The target is the PTS system mannose-specific EIIAB component: MIGVLITGHGSFATGMMSASKLIVGPRENYLGVDFLESDNVDTLSHKLRQAMESLGDQILVLVDLAGGSPFKTAVTLKNEFSNKKIEVVSGLNLPMLTSVLLGEKETMEEYVQDAMEMGAVGIKQFKKKPKPQPAAAEDGI

Starting antibody Fv, numbered sequentially along each chain: VH: QVQLVQSGAEVKKPGASVKVSCKASGYNFRDFPIHWVRQAPGQGLEWMGYIFALFDGEKYNEKFKGKATMTSDTSASTAYMELSSLRSDDTAVYYCARPSKKRRDFLYWGQGTTVTVSS VL: DIVMTQSPSTLSASVGDRVTITCKASQSIGKKLAWYQQKPGKAPKLLISDASTLQSGVPSRFSGSGSGTEFTLTISSLQPDDFATYFCQQALTSSATFGQGTKLEIK

Modelled complex:
Amino acid sequence: MIGVLITGHGSFATGMMSASKLIVGPRENYLGVDFLESDNVDTLSHKLRQAMESLGDQILVLVDLAGGSPFKTAVTLKNEFSNKKIEVVSGLNLPMLTSVLLGEKETMEEYVQDAMEMGAVGIKQFKKKPKPQPAAAEDGI
Amino acid sequence: QVQLVQSGAEVKKPGASVKVSCKASGYNFRDFPIHWVRQAPGQGLEWMGYIFALFDGEKYNEKFKGKATMTSDTSASTAYMELSSLRSDDTAVYYCARPSKKRRDFLYWGQGTTVTVSS
Amino acid sequence: DIVMTQSPSTLSASVGDRVTITCKASQSIGKKLAWYQQKPGKAPKLLISDASTLQSGVPSRFSGSGSGTEFTLTISSLQPDDFATYFCQQALTSSATFGQGTKLEIK
């Protein structure tokens, strides 16, 4: 079972964990680290390092925004842990998160692929169905 | 036990539409996608797409965009596939299938629904 | 798109023969290949997952091998019940791709 680590700005990580528990229930090997107003890069790094140390040797890190401090810090730590397989995916939404938490894939690559696919598939705009067309002749012409 | 039961055979004229159902039992319907696979007479298997009820999300093989519409009703544990503007080359057996828990191969299959399009 | 090319298209053999069916992927799929058996008028049945793992209830005369782009299904001693069409499928992505099928005809 891979470790799952959420991180992001403000209460993003703990908020996403709260939502996921309602949808899919509790999951082992699963932590969140918030980047609060009281944090800086050094305190965030310590919190993330501690989480990664407790999540085993394979960790999927799910992050709010690419290019933000949580994402960059996670990537830096990925490079620091040569004995762990760590992958970092941004743009976390609930479809992505729930797919990862329900998943029982065999490889990290499969988890990353599912996360990216389900994150995209789960983004929908409400649209009305087209109005019925006039009936065509069923016998053809 | 996981079971997928499809609606009965359909005979349609060109230009009509058809809606095939796939009723699932023995598992939590929302937690797995239902895939649709087509097999024209004497031909191989062709993946059409899937519907994933938990996300109300679908993905289509590009070949079938605009032809097929996949929907689901979680309260009825049922997936649907509608084919529009039927042509004679839409004549095929249509299967629903569910992946295994840990893999992307299809462990469970419906019995198939024959759709025949003839004038 | 990952294209699966299967050969031969038709194979005639006698009971007791050893038969081999080949499947090639257009790009590496690791070991993520499945084999199916389909009898006339029935849905496909999963025989082998992850290139070589026999599914529960599948006779041990069936075996699979390969990784990357080339895979084989072998039936070590053909039985009358093995008359069917066999398909491979790449199981790496959710957009499944099947080989064209191999019809196994028993003399």

All structures and binding outcomes here are computed predictions rather than measurements.

## Round 1: VH G57E

VH Gly57, in CDR-H2, grazes target Val121 and Lys124. With G57E, predicted binding is sharply reduced, and the starting design remains the parent sequence. The model cannot place the variant reliably. This position may lack room for a side chain, or need glycine's backbone freedom.

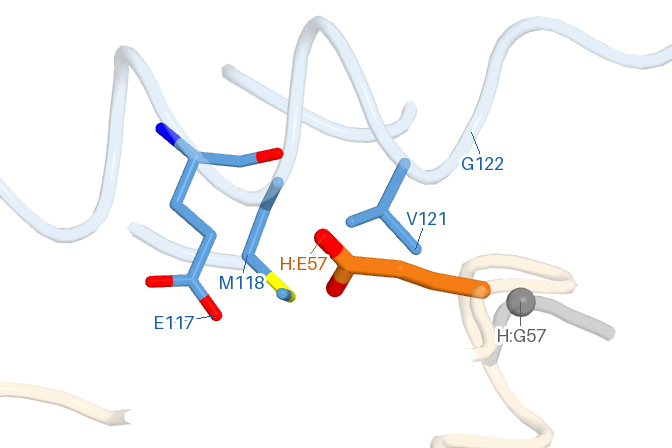
VH G57E laid onto the parent's pose near target Glu117, Met118, Val121 and Gly122, with the old residue gray, the new orange and the target blue. Throughout, dashed lines are the polar contacts of just the one model drawn; the text follows the consensus of the predictions, so the two can differ.

## Round 2: VL K32N

In CDR-L1, VL Lys32 forms a salt bridge with target Glu110. K32N is expected to hurt badly and is dropped. No dependable binding geometry emerges, perhaps because asparagine is both neutral and too short to reach the glutamate.

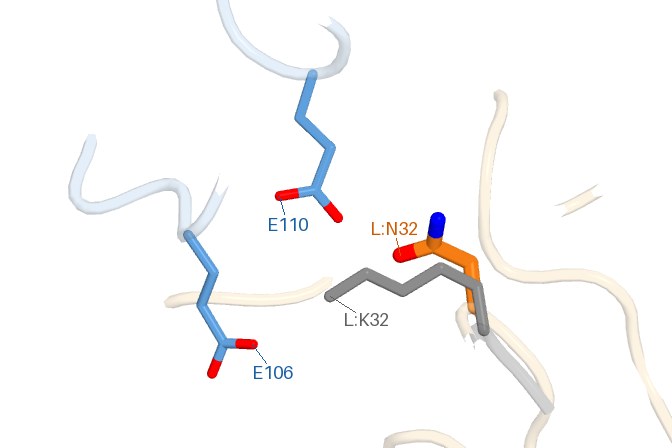
VL K32N beside target Glu106 and Glu110.

## Round 3: VL K32T

K32T replaces the same VL lysine, the partner of target Glu110, with threonine. Predicted affinity decreases steeply, so lysine stays. The complex is again uncertain, suggesting that a hydroxyl so close to the backbone cannot span the gap either.

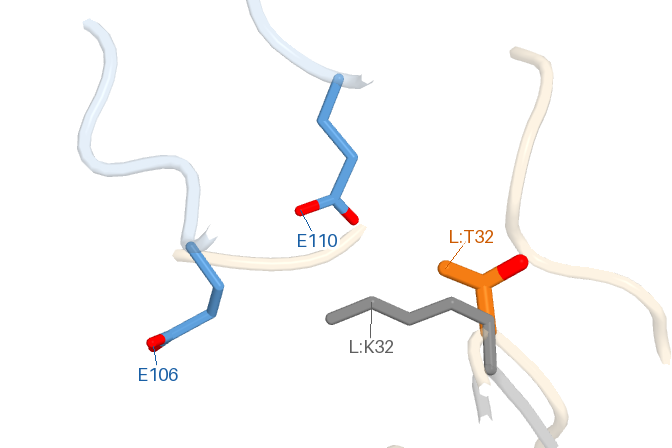
VL K32T with target Glu106 and Glu110.

## Round 4: VH R30V

VH Arg30, in CDR-H1, hydrogen-bonds to the backbone of target Ile23. The R30V variant is predicted to bind more weakly and is set aside. Its placement is unresolved, but valine's side chain cannot donate that hydrogen bond, which may account for the loss.

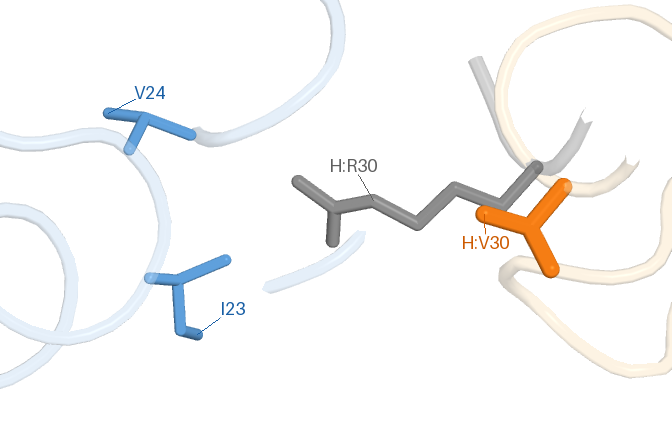
VH R30V near target Ile23 and Val24.

## Round 5: VH K59R

K59R puts arginine in place of VH Lys59, a CDR-H2 residue salt-bridged to target Glu117. By the model, the variant is far less likely to bind, and it is discarded. There is no trustworthy pose to inspect. Since the charge is preserved, arginine's larger, flat tip probably fits poorly.

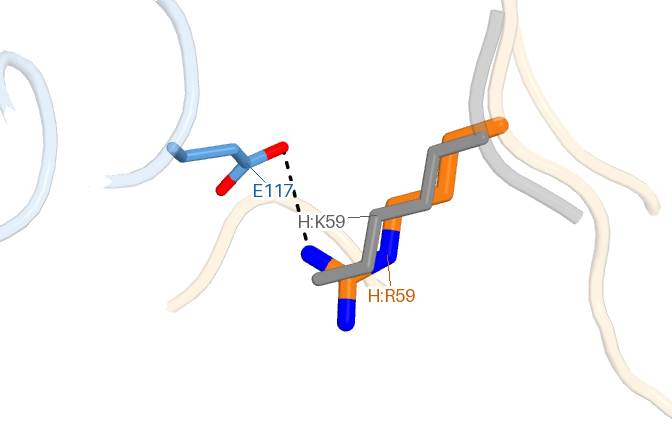
VH K59R beside target Glu117.

## Round 6: VH G57V

G57V adds a branched hydrophobic side chain where VH Gly57 brushes target Val121 and Lys124. Predicted binding is greatly reduced, and glycine is retained. The model settles on no clear arrangement. Acidic and nonpolar replacements fare alike, pointing to crowding or backbone strain.

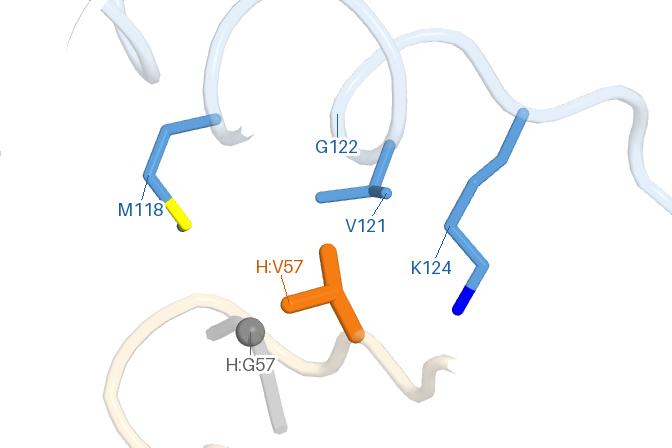
VH G57V near target Met118, Val121, Gly122 and Lys124.

## Round 7: VL L92K

VL Leu92, in CDR-L3, makes only glancing contact with target Gln113. With L92K, predicted affinity increases, and the variant becomes the parent sequence.

VL Lys92 forms a backbone hydrogen bond with target Gln113, while VH Phe55 trades packing on target Ser99 for Gly122. Lysine may suit this acidic target helix better than leucine does, although it forms no salt bridge.

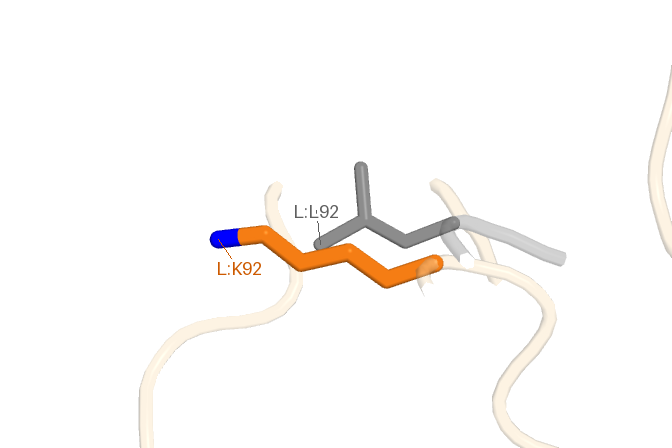
VL L92K, with no target residue near enough to be drawn.

## Round 8: VL K32N

In the new parent sequence, VL Lys32 pairs with both Glu106 and Glu110 of the target. Here K32N is predicted to bind much more weakly and is rejected. The variant again lacks a reliable pose, so the added lysine at VL 92 apparently cannot compensate.

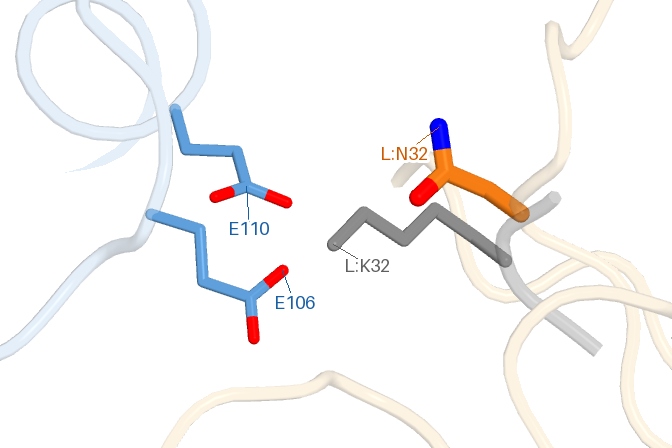
VL K32N alongside target Glu106 and Glu110.

## Round 9: VH L54N

VH Leu54, in CDR-H2, lightly touches target Ile23, Thr98 and Leu102. L54N is expected to hurt and is not kept.

Asparagine retains only a faint contact with target Thr98. VH Phe55 gains packing on target Val121, but VH Tyr50 loses its packing on target Met118, and VH Asp56 its salt bridge with target Lys124. A polar amide facing this largely nonpolar patch may unsettle the loop.

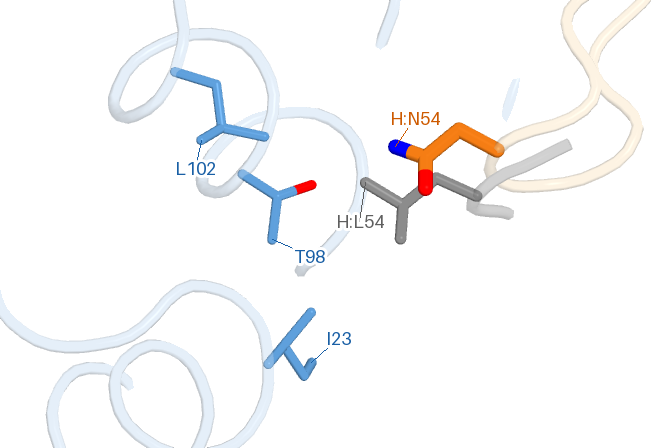
VH L54N near target Ile23, Thr98 and Leu102.

## Round 10: VH R104Q

In CDR-H3, VH Arg104 makes a salt bridge with target Asp114. Predicted binding is reduced by R104Q, leaving the parent sequence as it is. Glutamine merely skims target Lys105, and VH Phe55 loses its packing on target Gly122. The likely cost is giving up the charge pair while keeping a sizeable side chain that contributes little.

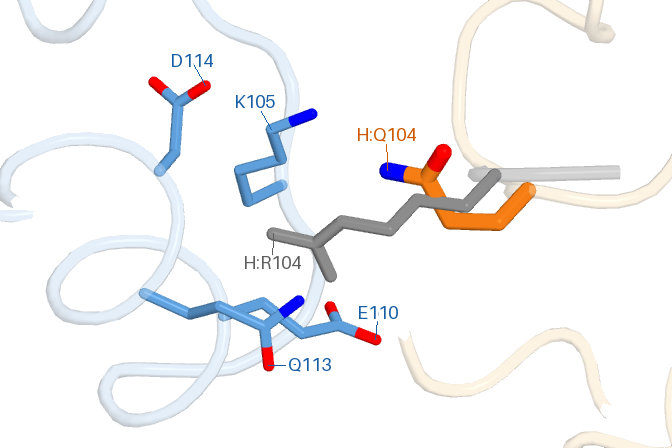
VH R104Q with target Lys105, Glu110, Gln113 and Asp114.

## Round 11: VH F52W

F52W enlarges VH Phe52, a CDR-H2 ring resting against target Met118. Predicted affinity decreases sharply, and phenylalanine stays.

Tryptophan still meets target Met118, but VH Tyr50 no longer packs there, and VH Phe55 shifts from target Gly122 back to Ser99. The bigger ring seems to displace its aromatic neighbours.

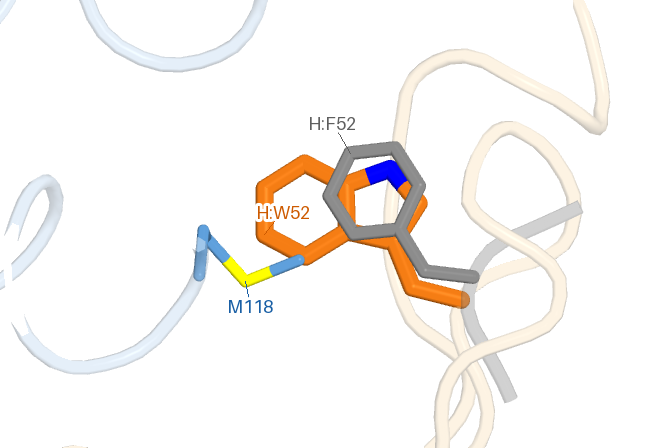
VH F52W against target Met118.

## Round 12: VH D31F

VH Asp31, in CDR-H1, lies against target Leu102. The D31F variant is predicted to bind more tightly, so this mutation joins VL L92K in the parent sequence. The ring contacts both Val24 and Leu102 of the target, plausibly covering a hydrophobic patch where a carboxylate is costly to bury.

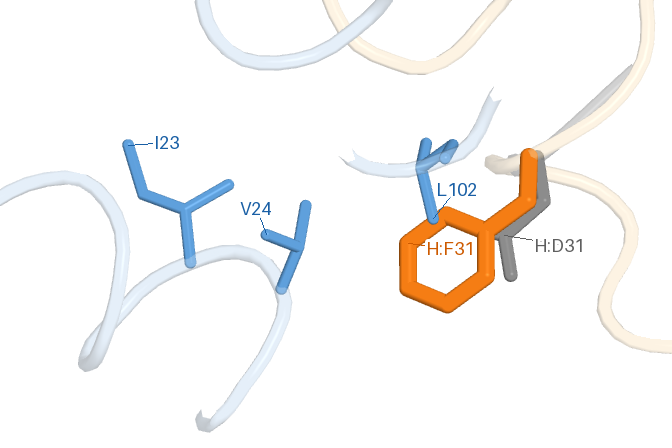
VH D31F near target Ile23, Val24 and Leu102.

## Round 13: VH F55N

VH Phe55, in CDR-H2, nestles against target Pro95, Met118 and Gly122. By the model, F55N makes binding less likely, and it is dropped. Of those contacts, asparagine keeps only Pro95, and VH Asp56 loses its salt bridge with target Lys124. The ring probably both buries nonpolar surface and steadies the adjacent aspartate.

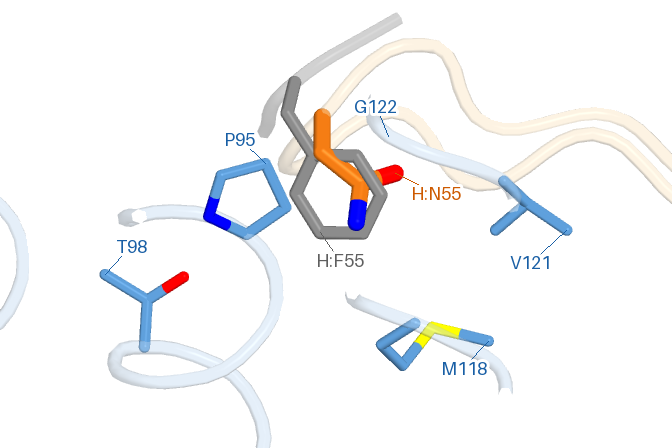
VH F55N among target Pro95, Thr98, Met118, Val121 and Gly122.

## Round 14: VH F55G

F55G removes the same VH side chain from target Pro95, Met118 and Gly122 altogether. This is expected to hurt severely, and the parent sequence stands. No convincing complex is found. Glycine presumably forfeits even the packing that asparagine keeps, and may loosen the loop.

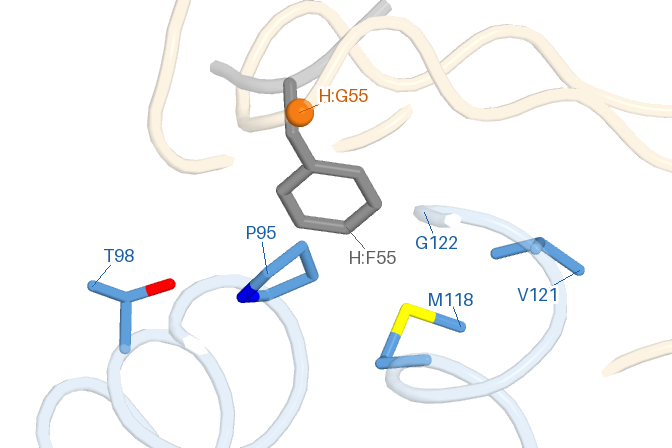
VH F55G laid onto the parent's pose near target Pro95, Met118 and Gly122.

## Round 15: VL K32Y

K32Y substitutes tyrosine for VL Lys32, which bridges target Glu106 and Glu110. Predicted binding is essentially unchanged, and the parent sequence keeps lysine.

Tyrosine lies against target Glu110 and hydrogen-bonds to it, while VH Arg103 and VL Lys31 gain salt bridges with target Glu106. Given the asparagine and threonine results, reaching Glu110 appears to matter more than charge, at least when neighbours can cover Glu106.

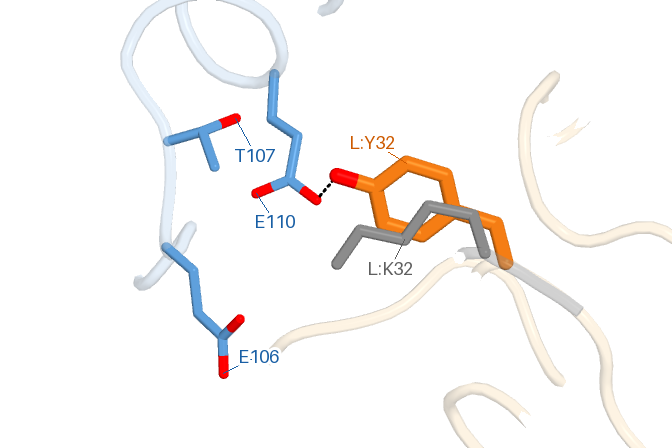
VL K32Y beside target Glu106, Thr107 and Glu110.

## Round 16: VH R104G

VH Arg104 now forms salt bridges with target Glu110 and Asp114. With R104G, predicted binding is improved, and the mutation is kept.

Glycine has no persistent target contact. However, VH Lys101 gains a backbone-to-backbone hydrogen bond with target Glu104, VH Lys102 gains a backbone hydrogen bond with target Lys105, and VH Leu54 settles against target Ile23. Glycine's small size and flexibility may let CDR-H3 fit more closely, repaying the lost charge in a way that glutamine, tried on an earlier parent, does not.

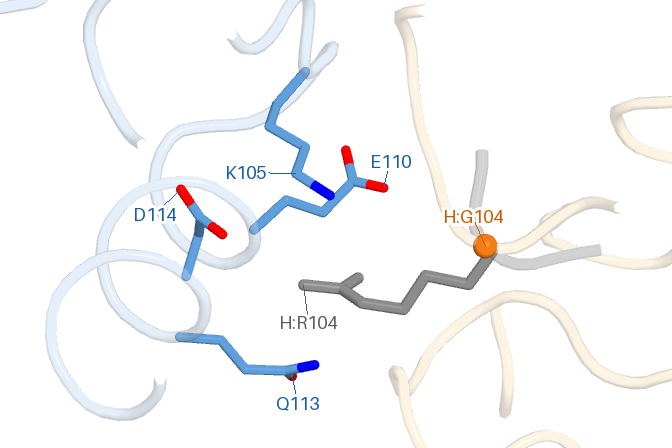
VH R104G near target Lys105, Glu110, Gln113 and Asp114.

## What the predictions favor

The best design carries VH D31F, VH R104G and VL L92K. Its interface is modelled with confidence, and it is predicted to bind far more tightly than the start.

Final sequence: VH: QVQLVQSGAEVKKPGASVKVSCKASGYNFRFFPIHWVRQAPGQGLEWMGYIFALFDGEKYNEKFKGKATMTSDTSASTAYMELSSLRSDDTAVYYCARPSKKRGDFLYWGQGTTVTVSS VL: DIVMTQSPSTLSASVGDRVTITCKASQSIGKKLAWYQQKPGKAPKLLISDASTLQSGVPSRFSGSGSGTEFTLTISSLQPDDFATYFCQQAKTSSATFGQGTKLEIK

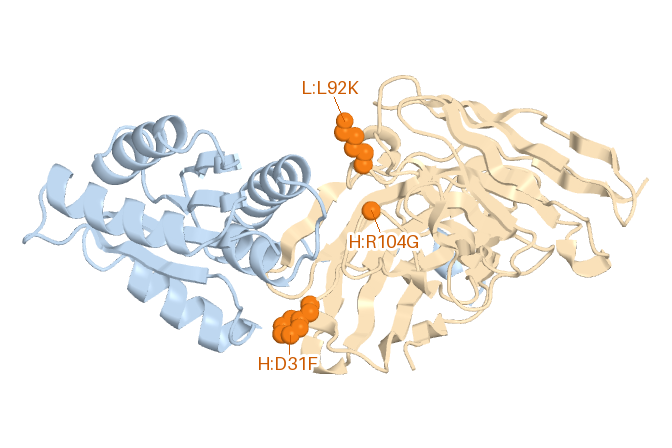
The final complex, with the target pale blue, the binder pale orange and the mutated residues as orange spheres.

The predictions favor a nonpolar core built on CDR-H2. VH Tyr50, Phe52 and Phe55 gather around target Met118, with Phe55 also covering target Pro95 and Gly122. VH Leu54 and Phe31 extend this packing across target Ile23, Val24, Thr98 and Leu102.

Around that core, the model prefers complementary charges. VH Lys59 pairs with target Glu117, and VH Asp56 and Glu58 with target Lys124. VH Lys101, Lys102 and Arg103 meet target Glu104, Glu106 and Asp114, respectively. Target Glu110 calls for a long hydrogen-bond donor at VL 32, either lysine or tyrosine. Lysine is favored over leucine at VL 92, and glycine is the best residue tried at VH 57 and 104, probably for loop shape.

The predictions argue against short side chains at VL 32, small polar ones at VH 54 or 55, glycine at VH 55, valine at VH 30 and glutamine at VH 104. Even conservative enlargements deserve caution, since VH F52W and K59R both carry large predicted costs.